# A nanobody against the loops of a RidA family protein

The starting design is a 122-residue nanobody that sits against surface loops of a RidA family protein from Chloroflexota. All structures here are models, so every effect on binding is a prediction rather than a measurement.

Target sequence: MAQKKVINPRSLPQLGLPLSPGIRMGNLVFVSGIVARPDPATGQWEPDIRAQVRSCLENIRTILEEGGTSLGHVVSVTSYLKDRRFFDAYNGVYREFFPADPPARTTVQAELMRPEILVEISCIAAVPPQGA

Starting nanobody: QVQLQESGGGLVQAGDSLRLSCTTSGSTSDIYMMGWFRQAPGEEREFGASIYSNGYTYYADSVKGRFTISRDNAKNTVYLQMNSLKAEDTAVYYCAAVGYSYPNYSSPTKYWGQGTQVTVSS

Backbone model:
């Protein structure tokens, strides 16, 4: 019976919420809704959507790599933007991380759990077969 | 309710080491970050080091390489090992913790200790 495995990178801070940054089950990795890393001295987020998208995707990459996969194996992305006017800026950074054969994607406007958070992204990735 | 108690401060000479301790009363699983801040006379309180519930650590540039933050979960205690102390490290050192008060997970609460004096003589 397949057993879920928690992915909790020590290279990323954990905010103590009841969630795992990632879960691996079989050949799939499920990544939680991920936000940018706050400045650990101020506890505040950079008020720049491009900076937040970049930080968020870098965090996701770290989680995926610890889970045995990579951004190139992401099959599904769900993104939540605080303001739909961020869509072009978000896409600009997004294409740097997904330059070819991008995953399936849903993007919506939503109020996030803290007012200073501008973007939250969740994804599912496949884990390639060993030796392939 | 969370209370923090610092210990281990004192007077030392430049080049010495000192270890600060911060013990949490009523330890809860809802505290996700503990850290050390310091305040020299006439200055703003500044960040020194932090440690998160998963072991992630972060240091201010001014102390990186000389200070090490660690924790002992069995004792609900966070330590700051301060090596190669300099006169400019003289300050009141404050322990801080950040956590949630169920059911409010959107507004974490920051808790402060009373502070412990560290004085580094030349």
């Amino acid at each position: 019976m397949a057993q879920k495995k928690v992915i909790n990178p020590r290279s990323l801070p954990q905010l103590g919420l009841p969630l795992s940054p990632g879960i691996r089950m079989g050949n799939l990795v499920f990544v939680s809704g991920i936000v940018a890393r706050p400045d650990p001295a101020t506890g505040q987020w950079e008020p720049d959507i491009r900076a937040q998208v970049r930080s968020c995707l870098e965090n996701i990459r770290t989680i995926l790599e610890e889970g045995g996969t990579s951004l190139g194996h992401v099959v599904s992305v769900t993104s939540y933007l605080k303001d739909r006017r961020f869509f072009d800026a978000y896409n600009g950074v997004y294409r740097e991380f997904f330059p070819a054969d991008p995953p399936a994607r849903t993007t919506v406007q939503a109020e996030l759990m803290r007012p200073e958070i501008l973007v939250e992204i969740s994804c599912i990735a496949a884990v390639p077969p060993q030796g392939a | 309710q969370v209370q923090l108690q610092e210990s281990g401060g004192g007077l030392v000479q430049a080049g010495d080491s000192l270890r600060l301790s911060c013990t949490t009363s009523g330890s809860t699983s809802d505290i996700y970050m503990m850290g050390w801040f310091r305040q020299a006379p006439g200055e703003e309180r500044e960040f020194g080091a932090s440690i998160y519930s998963n072991g992630y650590t972060y240091y201010a540039d001014s102390v990186k390489g000389r200070f090490t933050i660690s924790r002992d979960n069995a004792k609900n205690t966070v330590y700051l090992q301060m090596n190669s102390l300099k006169a400019e490290d003289t300050a009141v050192y404050y322990c801080a913790a950040v956590g949630y008060s169920y059911p409010n997970y959107s507004s974490p609460t920051k808790y402060w200790g009373q502070g412990t004096q560290v004085t580094v003589s030349s």

Residues are numbered sequentially along each chain, without an antibody numbering scheme. The binder's CDR2 lies along the target's P9–L15 stretch, using Y52, N54 and Y56, while Y56 also hydrogen-bonds to target R37. Binder Y58 and framework F47 rest on target P40 and A41, respectively. Y32 in CDR1 meets target L15, and Y100 and Y105 in CDR3 meet target L17.

Each variant is built on the incumbent, the best design so far, and compared with it. Edits always name binder residues.

## The start of CDR3

Y100I replaces a tyrosine that hydrogen-bonds to the backbone of target L15 and leans on L17. Predicted binding is much stronger, and this variant becomes the incumbent. The nanobody shifts: I100 only grazes target R114, and binder Y105 leaves L17, but binder Y32 now lies against target G43 and W45 and hydrogen-bonds to the G43 backbone. The benefit probably comes from this new seating, which the bulkier tyrosine may have prevented.

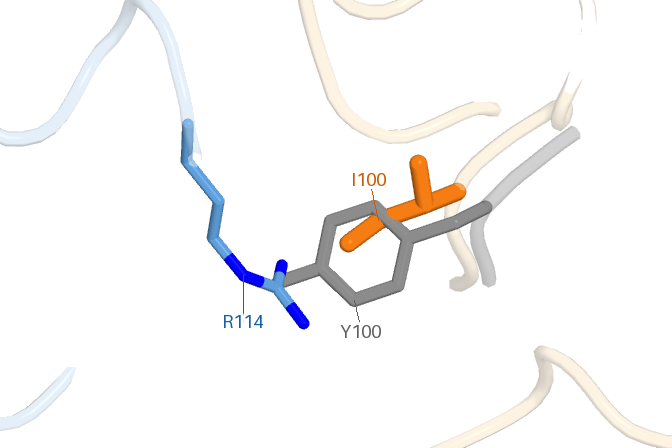
Y100I near target R114, with the old binder laid onto the new pose, the old side chain gray, the new one orange and target residues blue. Throughout, dashed lines are the polar contacts of just the one model drawn; the text goes by what most predictions agree on, which may be fewer bonds.

V98H changes a valine in light contact with target T42 and G43. The edit is predicted to weaken binding greatly. The model finds no reliable placement for the binder, perhaps because a larger, polar ring cannot fit so close to the target's backbone.

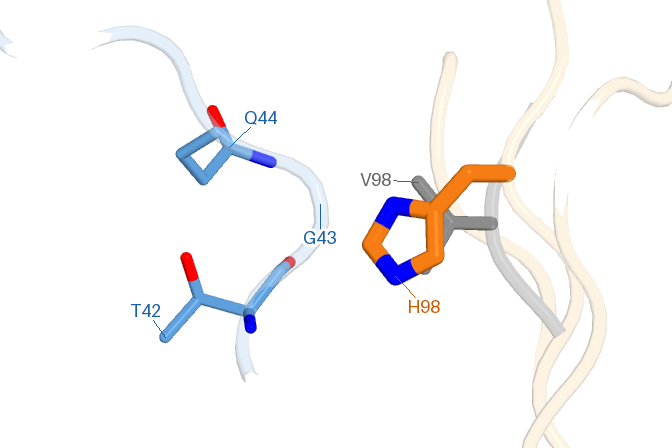
V98H beside target T42, G43 and Q44.

## CDR2 and its partner loops

The next variant pairs V98H with Y58F, which removes the hydroxyl from a ring resting on target P40 and A41. The pair is computed to be highly unfavorable, with no dependable pose. V98H does this alone, so little is learned about F58.

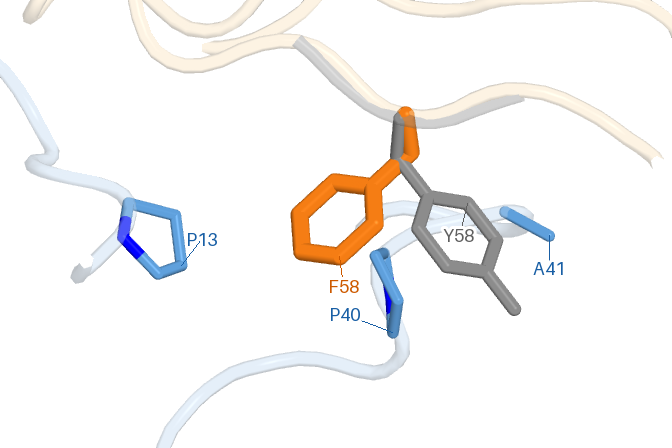
Y58F near target P13, P40 and A41, laid onto the earlier pose.

Y58F, on the same P40–A41 patch, now comes with Y102W, at a CDR3 position without steady target contact. Predicted binding is far weaker, and the placement is uncertain. Both edits preserve aromatic character, and the contacts do not explain the loss.

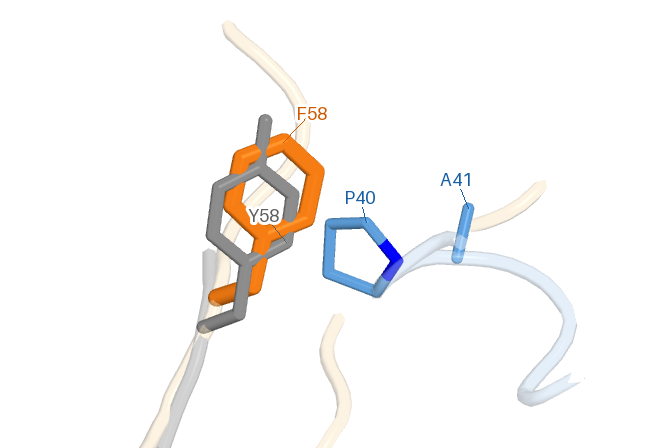
Y58F beside target P40 and A41.

N54G and Y56A trim neighboring side chains. N54 hydrogen-bonds to the backbone of target L12 and Q14, while Y56 covers S11, L12 and P13. Together they are predicted to weaken binding sharply. No clear pose emerges, plausibly because both polar anchoring and ring packing are removed from one loop, though their shares cannot be separated.

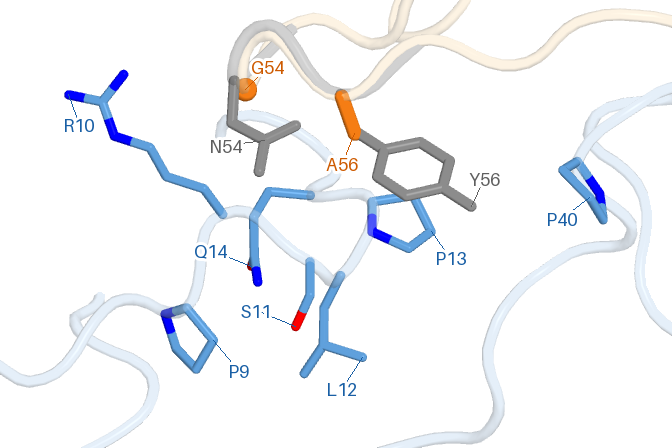
N54G and Y56A along target P9–Q14 and P40, laid onto the earlier pose.

Another variant combines Y56A, again removing the ring over target S11–P13, with I31V, at a CDR1 position with no regular partner. This is computed to be very unfavorable, and the binder does not settle. Since I31V is a mild change away from the contacts, the missing tyrosine is the likelier cause.

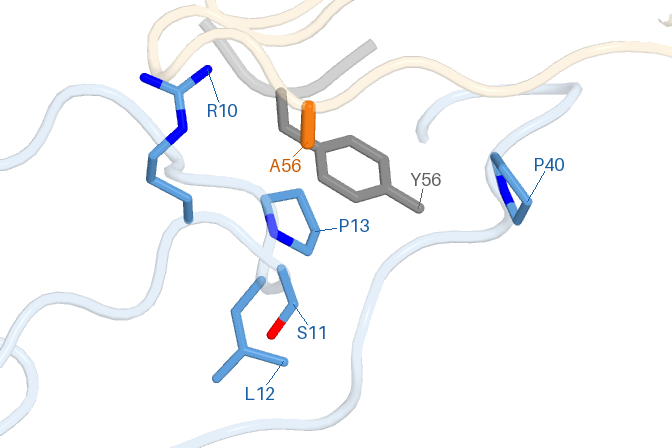
Y56A beside target R10–P13 and P40.

S50R replaces a serine hydrogen-bonded to the backbone of target P40, while V98I enlarges the valine near T42 and G43. Predicted binding is much weaker, without a trustworthy pose. Either edit could crowd this target loop, and arginine is especially hard to fit in a serine's place.

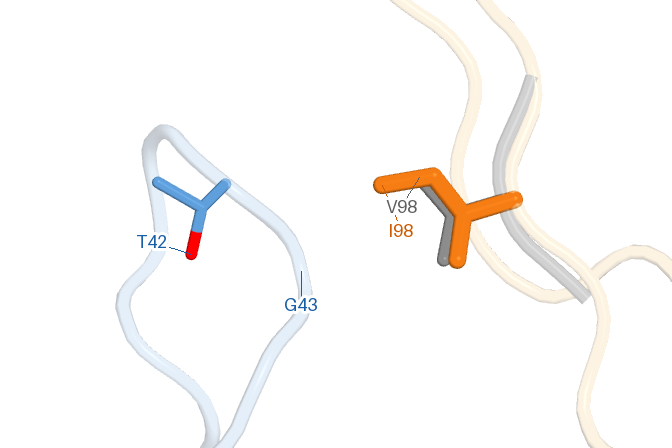
V98I near target T42 and G43, laid onto the earlier pose.

N54F, on its own, exchanges the asparagine bonded to the target's L12 and Q14 backbone for an aromatic ring. It is predicted to weaken binding severely, leaving the pose unresolved. Phenylalanine, like glycine, has no side-chain hydrogen-bonding group, which suggests that this site needs a compact polar partner.

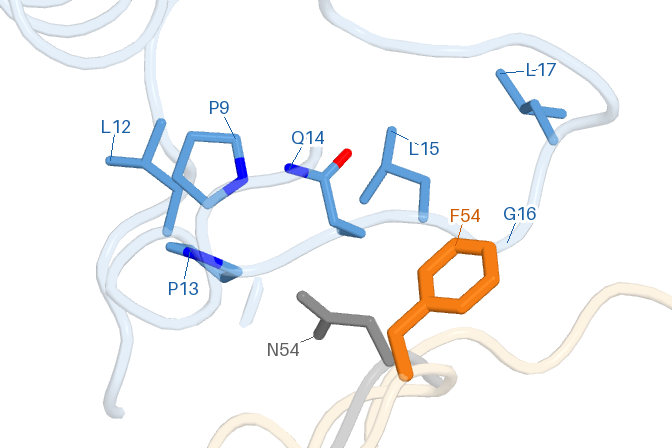
N54F beside target P9 and L12–L17, laid onto the earlier pose.

Y52F is paired with Y102W. Y52 sits among target P13, P38 and P40 and hydrogen-bonds to the backbone of D39 and P40, whereas Y102 has no steady contact. Predicted binding is stronger, and both edits are carried forward. F52 keeps the proline contacts without the hydrogen bonds, and W102 finds no consistent partner. A nonpolar ring may suit the proline cluster, but neither edit can be credited alone.

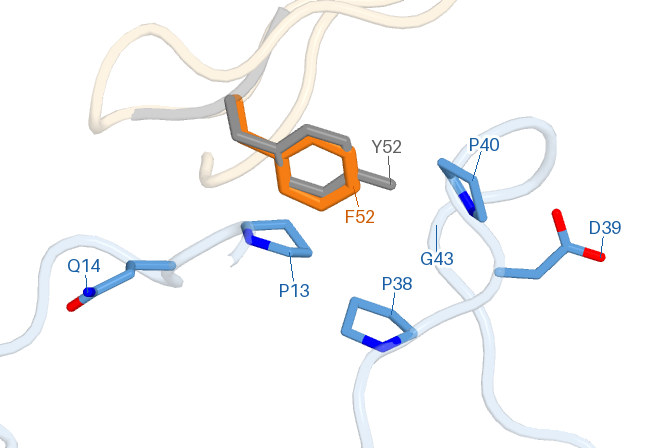
Y52F among target P13, Q14, P38–P40 and G43.

Y58L replaces the ring on target P40 and A41 with a branched chain, and V98T adds polarity near T42 and G43. The combination is computed to be strongly unfavorable. With no reliable pose to inspect, either the lost flat surface or a poorly satisfied threonine hydroxyl could be responsible.

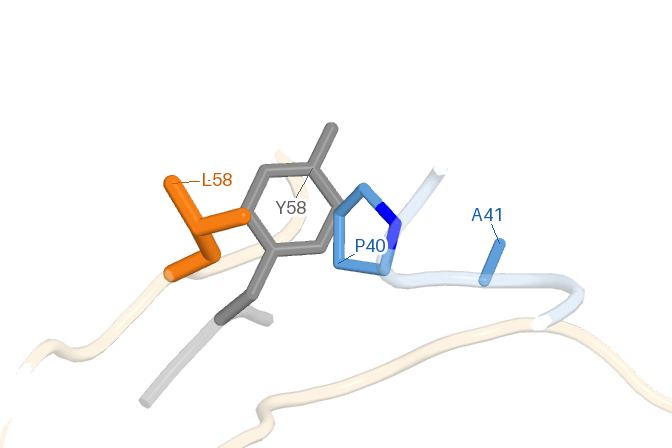
Y58L beside target P40 and A41.

## CDR3 along the target's E111–E116 loop

P108Y enlarges a proline that rests on target E116, while F52T removes the ring among P13, P38 and P40. Predicted binding falls steeply, and the model cannot place the binder convincingly. Threonine probably underfills the proline cluster, although the new tyrosine could also disturb CDR3.

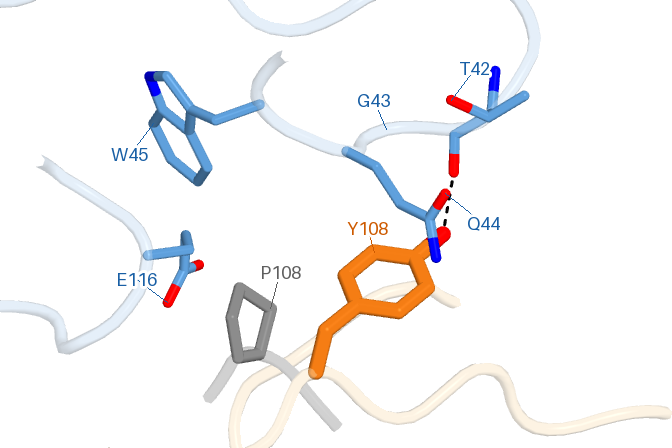
P108Y near target T42–W45 and E116.

P108K changes only the proline against target E116. It is predicted to weaken binding. K108 makes no lasting contact, despite the nearby negative charge, and binder Y32 loses its packing against target G43. Proline's compact, rigid ring may hold the loop in a way that longer side chains cannot.

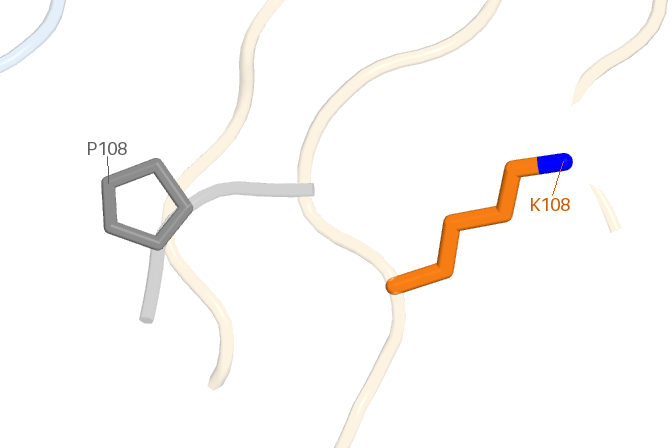
P108K, with the old binder laid onto the new pose and no target residue close enough to draw.

Y105F removes the hydroxyl from a tyrosine that brushes target M113, R114 and P115. Predicted binding is essentially unchanged, so the incumbent keeps Y105. F105 settles against M113 and binder P108 gains contact with target Q44, but to no net advantage. The hydroxyl seems to contribute little in this design.

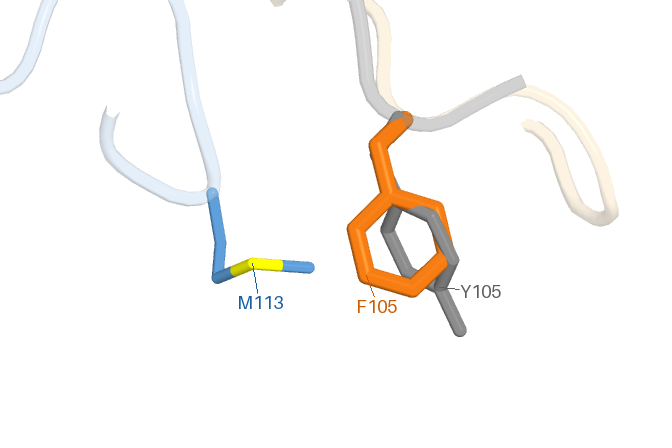
Y105F beside target M113.

S106H and S107M enlarge serines that lightly touch target P115 and E116. The pair is computed to be very unfavorable, and no firm pose results. Small side chains may be what lets CDR3 approach this loop.

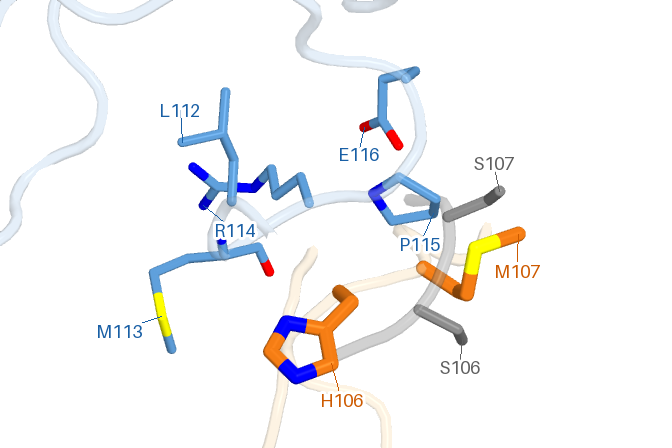
S106H and S107M along target L112–E116, laid onto the earlier pose.

S101D adds a negative charge at a position without steady contact, and K110L removes a positive one that skims target T42. The edits are predicted to strengthen binding, and both join the incumbent. Neither new residue holds a target contact. Instead, binder V98 closes against target G43, and binder Y105 hydrogen-bonds to target E111 and the L112 backbone. The effect looks indirect, perhaps through CDR3's shape or charge, and cannot be assigned to either edit.

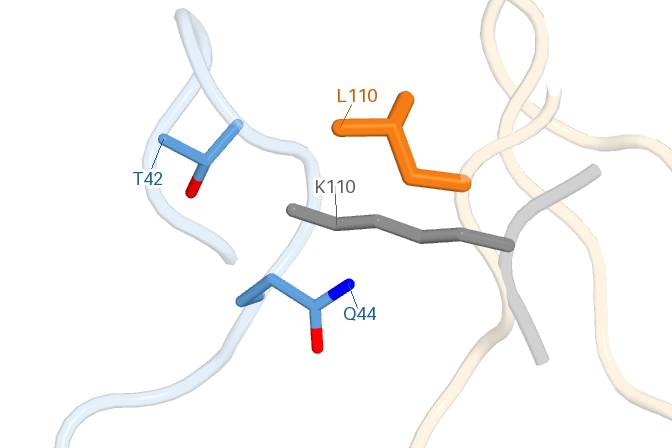
K110L near target T42 and Q44.

V98H, at the valine now against target G43, is combined with Y105D, which replaces the tyrosine bonded to E111 and L112 and lying on R114 and P115. Predicted binding is far weaker, with no credible pose. Aspartate would lose the ring and might repel E111, but the earlier V98H result could account for the outcome by itself.

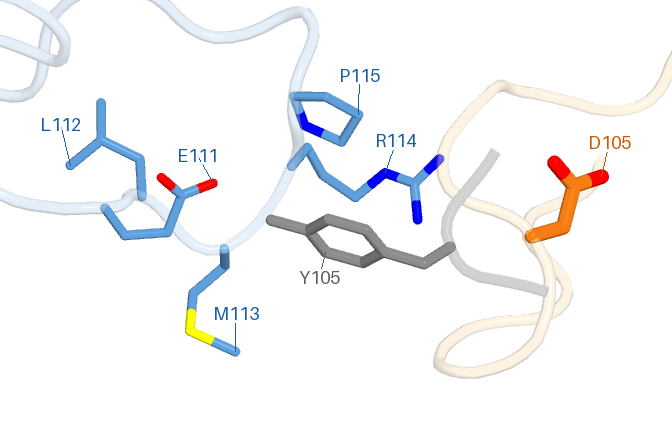
Y105D beside target E111–P115, laid onto the earlier pose.

## The CDR2 rings at 58 and 56

Y58F, at the ring on target P40, returns with N104S, at a position with no regular partner. The pair is computed to be favorable and is kept. F58 stays on P40, S104 makes no steady contact, and binder W102 now meets target L17. F58 and W102 thus coexist here despite their earlier poor showing together. The surrounding sequence appears to matter, though the gain is not traceable to one edit.

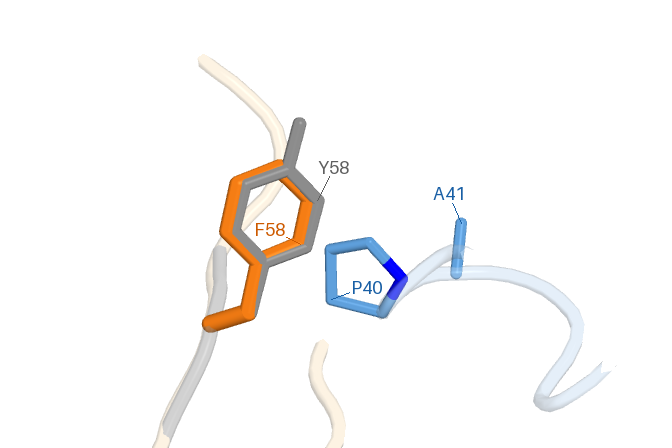
Y58F next to target P40 and A41.

Y56A removes the ring over target S11–P13, while L110R adds charge at a position without steady contact. Predicted binding is much weaker. A56 only skims target R10–P13, and R110 grazes A41 and T42. Binder F47 and F58 gain contact with target P40 and P13, respectively, but binder Y32 loses target W45 and Y105 loses its hydrogen bonds. Y56 probably steadies the whole interface, although R110 may share the blame.

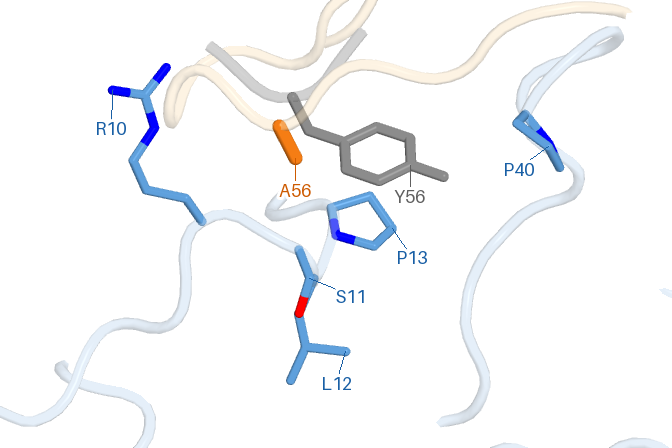
Y56A near target R10–P13 and P40.

## The whole interface

The best design carries Y52F, Y58F, Y100I, S101D, Y102W, N104S and K110L. Its predicted binding is far stronger than the start's, and its interface is modeled with confidence.

Final nanobody: QVQLQESGGGLVQAGDSLRLSCTTSGSTSDIYMMGWFRQAPGEEREFGASIFSNGYTFYADSVKGRFTISRDNAKNTVYLQMNSLKAEDTAVYYCAAVGIDWPSYSSPTLYWGQGTQVTVSS

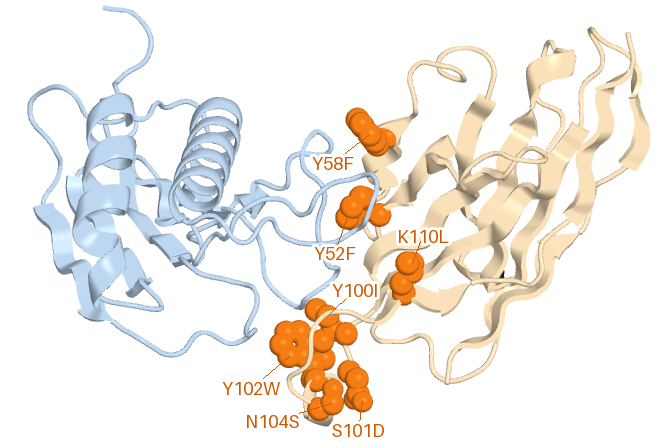
The final complex, with the target pale blue, the binder pale orange and side chains that differ from the start as orange spheres.

The predictions favor aromatic rings against the target's prolines: binder F52 among P13, P38 and P40, Y56 over S11–P13, and F58 on P40. Exposed target backbone suits small polar partners, with binder N54 at L12 and Q14 and S50 at P40. Target G43 is covered by binder Y32, M33 and a compact V98, with Y32 also reaching L15 and W45.

In CDR3, the models prefer isoleucine to tyrosine at 100, the clearest single-edit gain. Binder I100, W102 and Y105 gather around target R114, with Y105 also hydrogen-bonding to E111 and L112. Binder S106 bonds to R114 through its backbone, and P108 fits against target Q44, W45 and E116.

The predictions argue most directly against phenylalanine at binder position 54, histidine at 98 and lysine at 108. Evidence from paired edits also discourages removing the rings at 52, 56 and 58 or enlarging the serines at 50, 106 and 107.